Fitting a minibinder to an integron gene cassette protein

A tryptophan sits on a strand of this bacterial integron gene cassette protein, near the exposed edge of a sheet. The starting minibinder, 70 residues long, lays its fourth strand along that edge and its first helix against a neighbouring target helix. All structures and binding outcomes here come from computed predictions, and none is measured.

Target: MKSELVDCTPIQAVETLFSVINFFVTGTVVQHATVRDKLRTGGWFAFWRKDPNSGSAVPIVGFAVGMVSAERFLKYMRFANEKAARLGSRPGDISSWQSRDVSDRDRMNHKTGGAIRCGDGLIFSFSGFSEHEDEAICLFIAQWYDFIDMGALNSILAASNNKMFERYQRESMQSFFP

Starting binder: RRRRVDAPDDEAERLLERIARQFLRFRNRRSGNRDVEIVEEEFVYDEDDDVVILTARYSDGYVFELWLYQ

Computed backbone of the complex, before any changes:
């Protein structure tokens, strides 16, 4: 089934995505983040998708989520876009965790997880927390909108050994059903 | 490479205002600080990336930003 994000305008993408992402991050992720300091209260979300003409992944929108200082702002945006671009360049991979070379250079250059491939050529990417937290945010949103099947979701979680997604599911039920 | 512009159209301006105020309401409820306001709204076009950048600045120094690729 074709997602409504495949053909939408950039403004329509924001209207679809912003409120749920912002509510989830500010309500669940910030309250239960494993890395706590006053500066890690938000991040940057990037939505990329396959351009049907070129076949390449291209950016569609990006926006701040939660509270992001001007000092950290460019870093989160740069990292979220790097994750999305790297994943997009490797069509056989389904996460930016998988889309890294195992060389010491990549590990030393902070090539991280936190982007995922959804169905229909969609890519979600986040930066603002740890790489497992960033990845779990993207998975939660993709599952919320039914943009990722369970097999792909489980493959991403297994590849990175991500424990944060399960925690976020549990904790978000408390936010929605206090 | 970047230049400040007027709002590119009414739809983008309305989007920024709606989201920036929604964002402000979340912050104020969680912090209990009702004195924070939007002090600046800005539209920038980046020729290199063909993107319109919408920025809202708040009186407490925090920022909201949104990139709409053309």
């Amino acid at each position: 089934m074709k997602s409504e994000l495949v053909d939408c305008t950039p403004i329509q993408a924001v209207e679809t995505l912003f409120s749920v992402i912002n509510f989830f991050v500010t309500g669940t992720v910030v309250q239960h983040a494993t890395v706590r300091d006053k500066l890690r209260t938000g991040g940057w979300f990037a939505f990329w998708r396959k351009d049907p003409n070129s076949g390449s992944a291209v950016p569609i929108v990006g926006f701040a989520v939660g509270m992001v200082s001007a000092e950290r702002f460019l870093k989160y945006m740069r990292f979220a876009n790097e994750k999305a671009a790297r994943l997009g360049s490797r069509p056989g991979d389904i996460s930016s965790w998988q889309s890294r070379d195992v060389s010491d250079r990549d590990r030393m250059n902070h090539k991280t997880g936190g982007a995922i491939r959804c169905g229909d050529g969609l890519i979600f990417s986040f930066s603002g927390f740890s790489e497992h937290e960033d990845e779990a945010i993207c998975l939660f949103i993709a599952q919320w909108y039914d943009f990722i099947d369970m097999g792909a979701l489980n493959s991403i979680l297994a590849a990175s050994n991500n424990k944060m997604f399960e925690r976020y599911q549990r904790e978000s039920m408390q936010s929605f059903f206090p | 490479r970047r230049r400040r512009v007027d709002a590119p159209d009414d739809e983008a301006e309305r989007l920024l205002e709606r989201i920036a105020r929604q964002f402000l309401r979340f912050r104020n409820r969680r912090s209990g600080n009702r004195d924070v306001e939007i002090v600046e709204e800005e539209f920038v076009y980046d020729e290199d990336d063909d993107v319109v950048i919408l920025t809202a600045r708040y009186s407490d120094g925090y920022v909201f930003e949104l990139w709409l690729y053309q």

Replacements are always in the binder, and each mutant is made from, and compared with, the best design so far.

1. Problem. Helix residue S31 has no lasting target contact, while strand residue L66 rests on target V14 and F63. Are S31K and L66V predicted to undermine what the starting design does well? Solution. Yes, severely. The mutant has no reliable pose and is set aside. Valine may be too short to reach both hydrophobic partners, though S31K could also contribute.

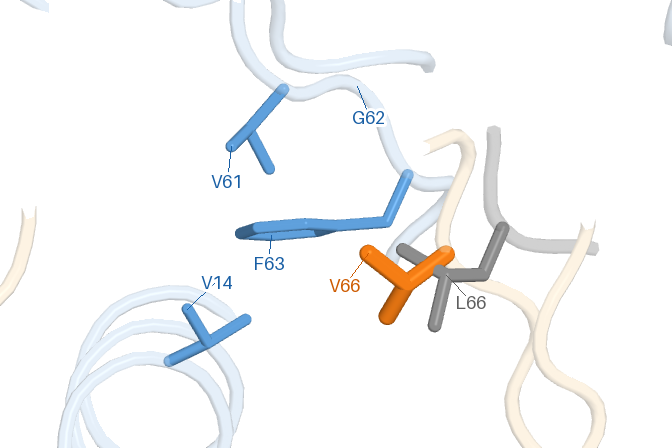
L66V beside target V14 and F63, with the old side chain gray, the new one orange and target residues blue. Each close-up shows one of several predicted models, with close polar atoms joined by dashes; some don't hold up in repeat predictions, and the text doesn't count them.

2. Problem. Binder F23 lies against target G66 and M67, binder Y62 against target M67, V68 and S69, and binder W67 against target W44 and M77. Comment on whether F23G, Y62W and W67Y favour or disfavour predicted binding. Solution. They strongly disfavour it. No dependable complex emerges. Glycine can destabilise a helix, but three aromatic positions change together, so the cause is unresolved.

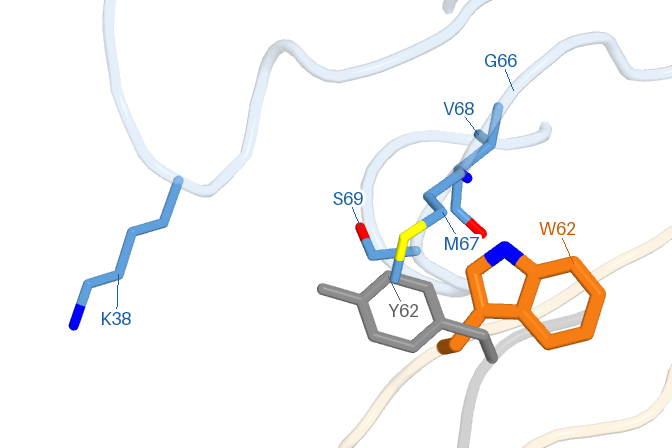
Y62W, laid onto the earlier design's pose, near target M67, V68 and S69.

3. Problem. On the binder strand, Y62 meets the target's M67 loop, F64 meets target F18, F63 and A64, and L66 meets target V14 and F63. Do Y62F, F64M and L66K weaken the modelled interaction? Solution. Yes, greatly, and the pose becomes uncertain. A lysine charge among hydrophobic residues is a plausible cause, as is losing the ring at 64.

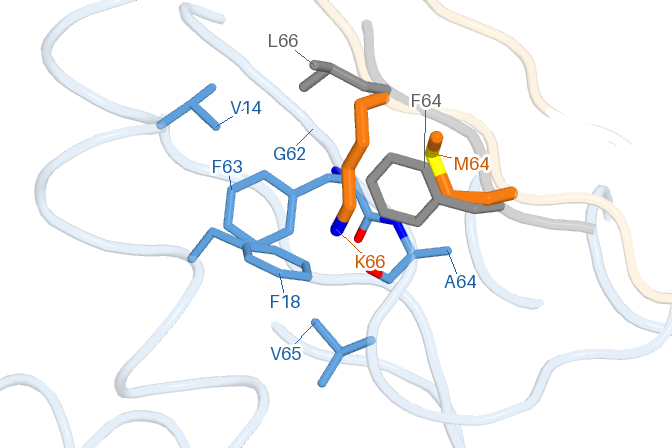
L66K and F64M, laid onto the earlier design's pose, near target V14, F18 and F63.

4. Problem. Binder Y62 covers target M67 to S69. Binder Y69 covers target P59, I60 and V61, with a backbone hydrogen bond to I60. Suppose someone swaps in Y62D and Y69F. Is that an upgrade for predicted binding? Solution. No, a downgrade. Binder D62 only grazes target S69, while F69 keeps the tyrosine's contacts. Reduced loop coverage or the missing hydroxyl at 69 could matter; this pair cannot separate them.

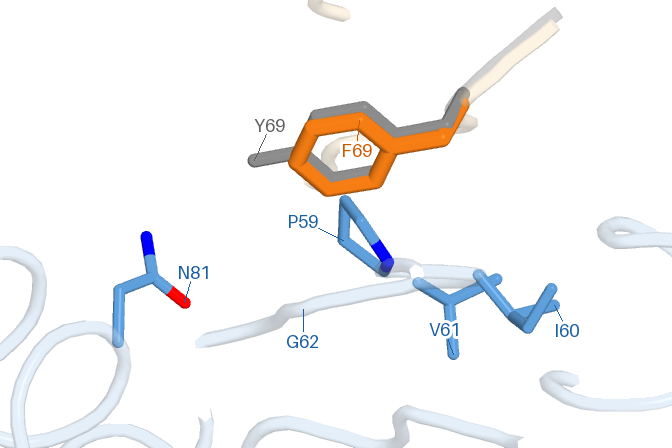
Y69F beside target P59, I60 and V61.

5. Problem. Helix residue I19 touches target F18. Strand residue E65 lies against target W44 and F73 and pairs its backbone with target A64. Do I19T and E65Y undermine the predicted binding? Solution. No, they build on it, and this becomes the best design so far. Both positions keep their partners, and binder Y62 gains a hydrogen bond to the target V68 backbone. Tyrosine probably suits two aromatic neighbours better than a carboxylate does, although I19T may share the credit.

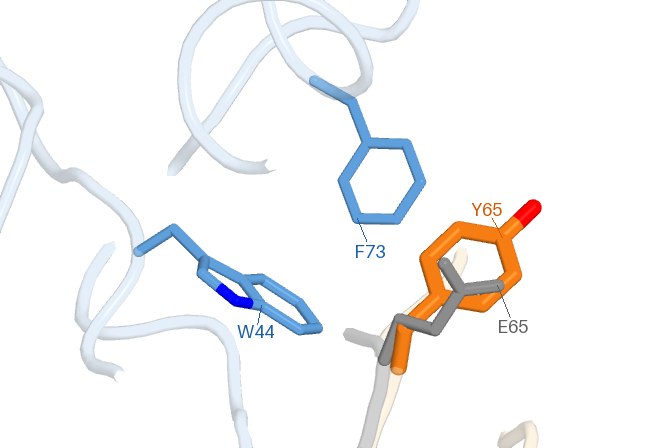
E65Y beside target W44 and F73.

6. Problem. Helix residue A12 brushes target I11, and strand residue L68 sits against target P10 and I11. Comment on how A12G and L68V affect predicted binding. Solution. They disfavour it heavily. G12 still brushes target I11, but V68 retains only target P10. Binder Q22 loses its hydrogen bond to target S19, while binder W67 picks up target F73. Valine's shorter reach and glycine's flexibility are both plausible costs.

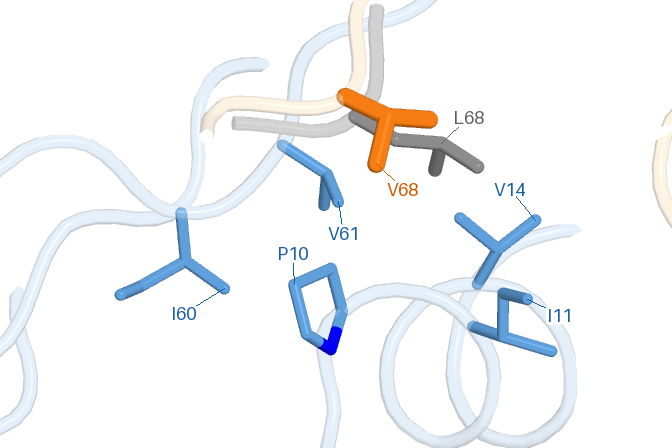
L68V near target P10 and I11.

7. Problem. Binder Q22 touches target F18 and hydrogen-bonds to target S19, binder F23 meets target G66 and M67, and binder Y69 covers target P59 to V61. Do Q22R, F23Y and Y69R weaken the modelled interaction? Solution. Yes, they weaken it. R22 trades the S19 bond for a salt bridge with target E15, Y23 hydrogen-bonds to the target G66 backbone, and R69 exchanges target V61 for V58. Binder Y62 loses its bond to target V68. The new polar contacts apparently fail to repay what is displaced.

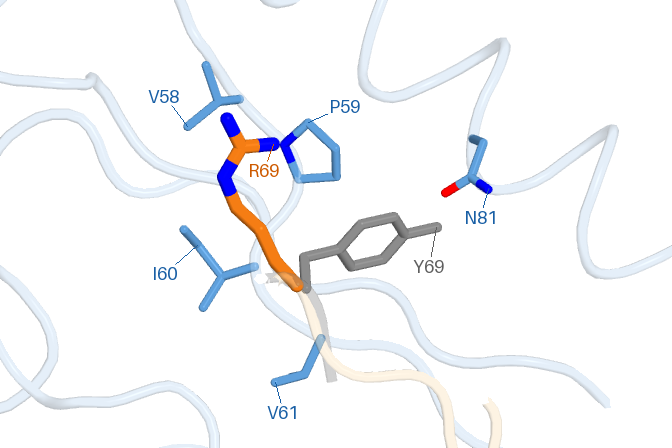
Y69R beside target V58, P59, I60 and V61.

8. Problem. In the binder helix, A12 grazes target I11, F26 rests on target T26, and R30 skims target V30 and T34. Would swapping in A12P, F26V and R30A be a predicted upgrade? Solution. No, a downgrade. P12 sits more firmly on target I11, but V26 hardly reaches target N22 and T26, and A30 has no lasting contact. The shorter side chains probably leave this end of the helix poorly supported, and proline may distort the other.

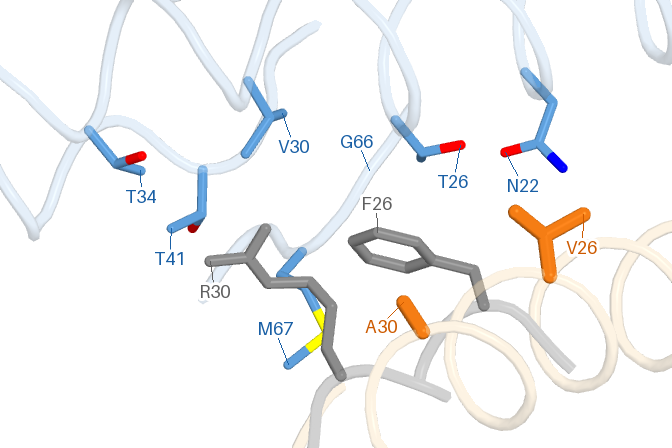
F26V and R30A near target N22, T26, V30 and T34.

9. Problem. Helix residue E11 touches target I11, close to the like charge of target E15, and binder R27 lies along target M67. Are E11W and R27V expected to undermine binding? Solution. Yes, they undermine it. W11 keeps the contact and removes the charge, but binder L15 loses target I11, and V27 scarcely reaches target M67. Tryptophan may crowd its neighbour, while valine lacks arginine's long aliphatic stem.

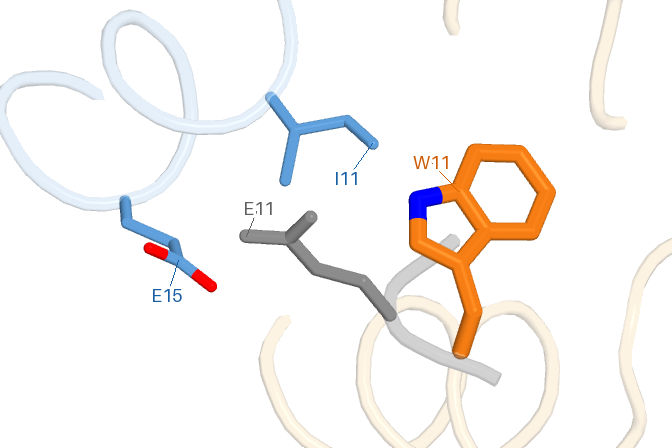
E11W beside target I11 and E15.

10. Problem. Helix residue T19 rests on target F18, and binder R29 makes no regular target contact. Comment on whether T19Q and R29W favour modelled binding. Solution. They disfavour it sharply, leaving no trustworthy pose. Since isoleucine and threonine both fit at 19, a branched side chain may suit target F18, but the effect of R29W is unknown.

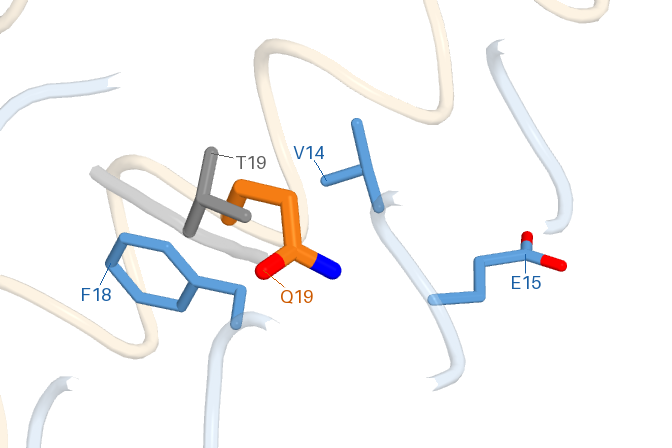
T19Q near target V14, E15 and F18.

11. Problem. Binder F26 rests on target T26. Binder Y62 touches target M67 and V68 and hydrogen-bonds to the latter's backbone. Do F26M and Y62D weaken the predicted interaction? Solution. No, it tightens, and both are carried forward. M26 meets target F23, D62 keeps target M67, and binder V63 and Y65 gain target A70. Flexible methionine may settle better against the target helix. Y62D also appears in the unsuccessful fourth mutant, so its value is unclear and may depend on its surroundings.

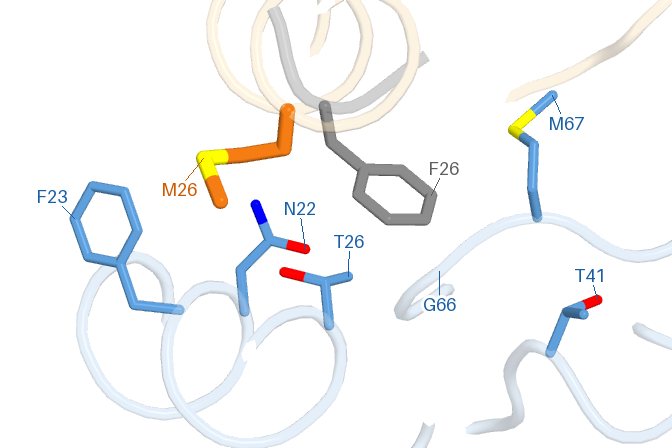
F26M near target N22, F23 and T26.

12. Problem. In the binder helix, R18 forms a salt bridge with target E15, and T19 touches target F18. Suppose R18N and T19S are swapped in. Is that a predicted upgrade? Solution. No, a steep downgrade, with no convincing placement of the binder. Asparagine cannot form the salt bridge and serine lacks threonine's methyl group; either loss might loosen the helix.

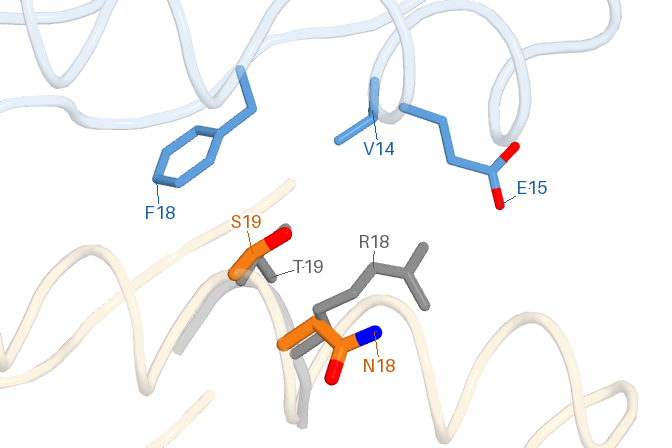
T19S and R18N near target V14, E15 and F18.

13. Problem. Binder Q22 touches target F18 and hydrogen-bonds to target S19. Binder F23 covers target V65 to M67, and binder W67 meets target W44, G62 and M77. Do Q22E, F23T and W67N undermine the modelled interface? Solution. No, they build on it, and all three are kept. E22 preserves glutamine's contacts, T23 touches the target only lightly, and N67 retains target W44 and the backbone bond to G62. Binder L68 gains contact with target I11. These contacts do not readily explain the improvement, though less bulk may let the binder seat better.

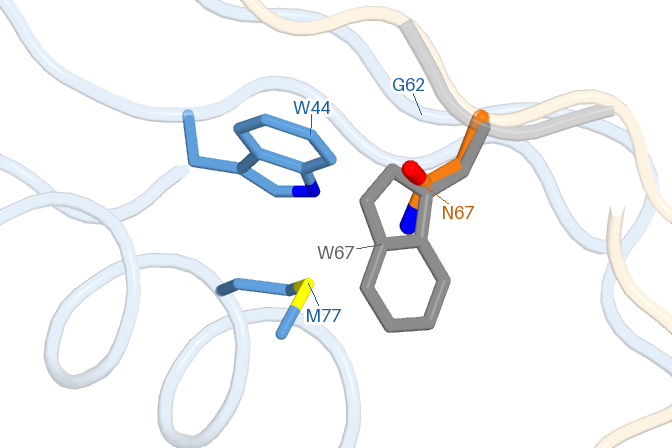
W67N beside target W44, G62 and M77.

14. Problem. Helix residue L15 rests on target I11 and V14, and strand residue L68 on target P10 and I11. Comment on whether L15Y and L68I favour predicted binding. Solution. They disfavour it by a wide margin. I68 keeps both partners. Y15 leaves target V14 and hydrogen-bonds to target E15, whose salt bridge with binder R18 disappears. Tyrosine may compete for that glutamate, although both mutants with a beta-branched residue at 68 fare badly.

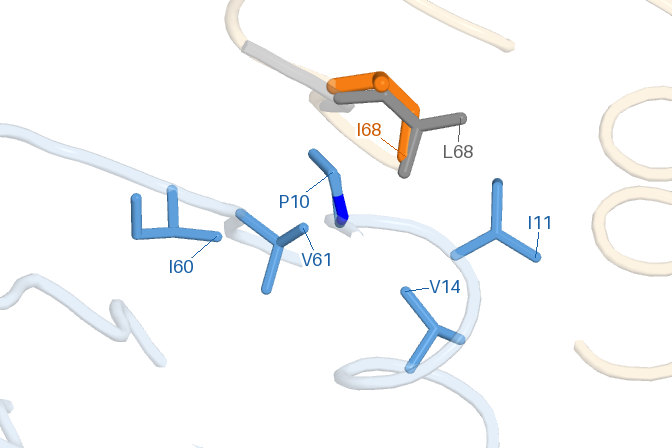
L68I beside target P10, I11 and V14.

15. Problem. Binder R27 lies along target M67, and binder Y69 covers target P59 to V61. Do R27V and Y69F weaken the computed interaction? Solution. Yes, drastically, and no credible pose remains. Each replacement also appears in an earlier unsuccessful mutant, suggesting that arginine's reach and tyrosine's hydroxyl are useful, though neither is tested alone.

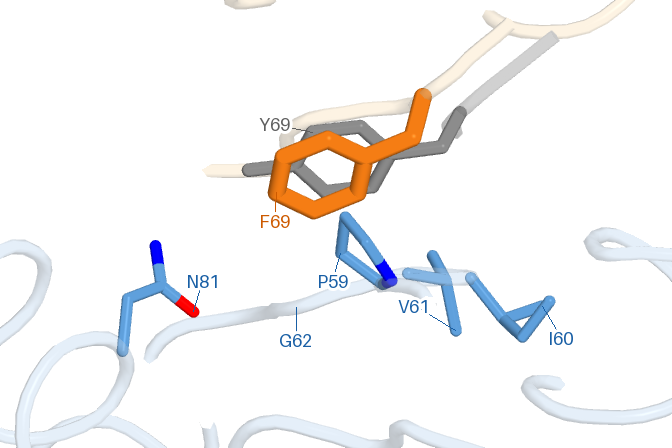
Y69F near target P59, I60 and V61.

The best design overall is mutant 13, carrying I19T, Q22E, F23T, F26M, Y62D, E65Y and W67N. Its modelled interface is confident, and it is predicted to bind far better than the start.

Final binder: RRRRVDAPDDEAERLLERTARETLRMRNRRSGNRDVEIVEEEFVYDEDDDVVILTARYSDGDVFYLNLYQ

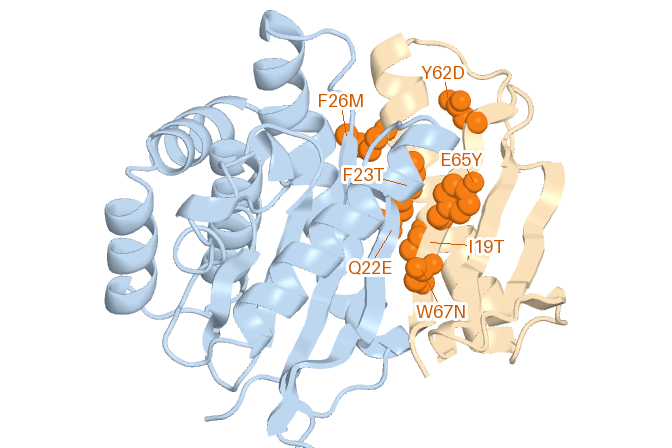
The final complex, with the target pale blue, the binder pale orange and side chains that differ from the start as orange spheres.

The predictions favour a binder strand whose residues 65, 67 and 69 pair with the backbone of target A64, G62 and I60. Along it, they favour an aromatic at 65 against target W44 and F73, phenylalanine at 64 against target F18, leucines at 66 and 68 against target V14, F63, P10 and I11, and tyrosine at 69 over target P59 to V61.

In the binder helix, they favour leucine at 15 on target I11 and V14, arginine at 18 for target E15, a compact branched residue at 19 on target F18, and a hydrogen-bonding partner for target S19 at 22. Long side chains at 26 and 27 reach target T26 and M67. Large aromatics appear dispensable at binder positions 23, 62 and 67.

The predictions argue against shortening the strand leucines, putting charge at 66, introducing glycine or proline into the helix, and disturbing the salt bridge to target E15. Because every mutant combines replacements, each of these preferences remains an inference.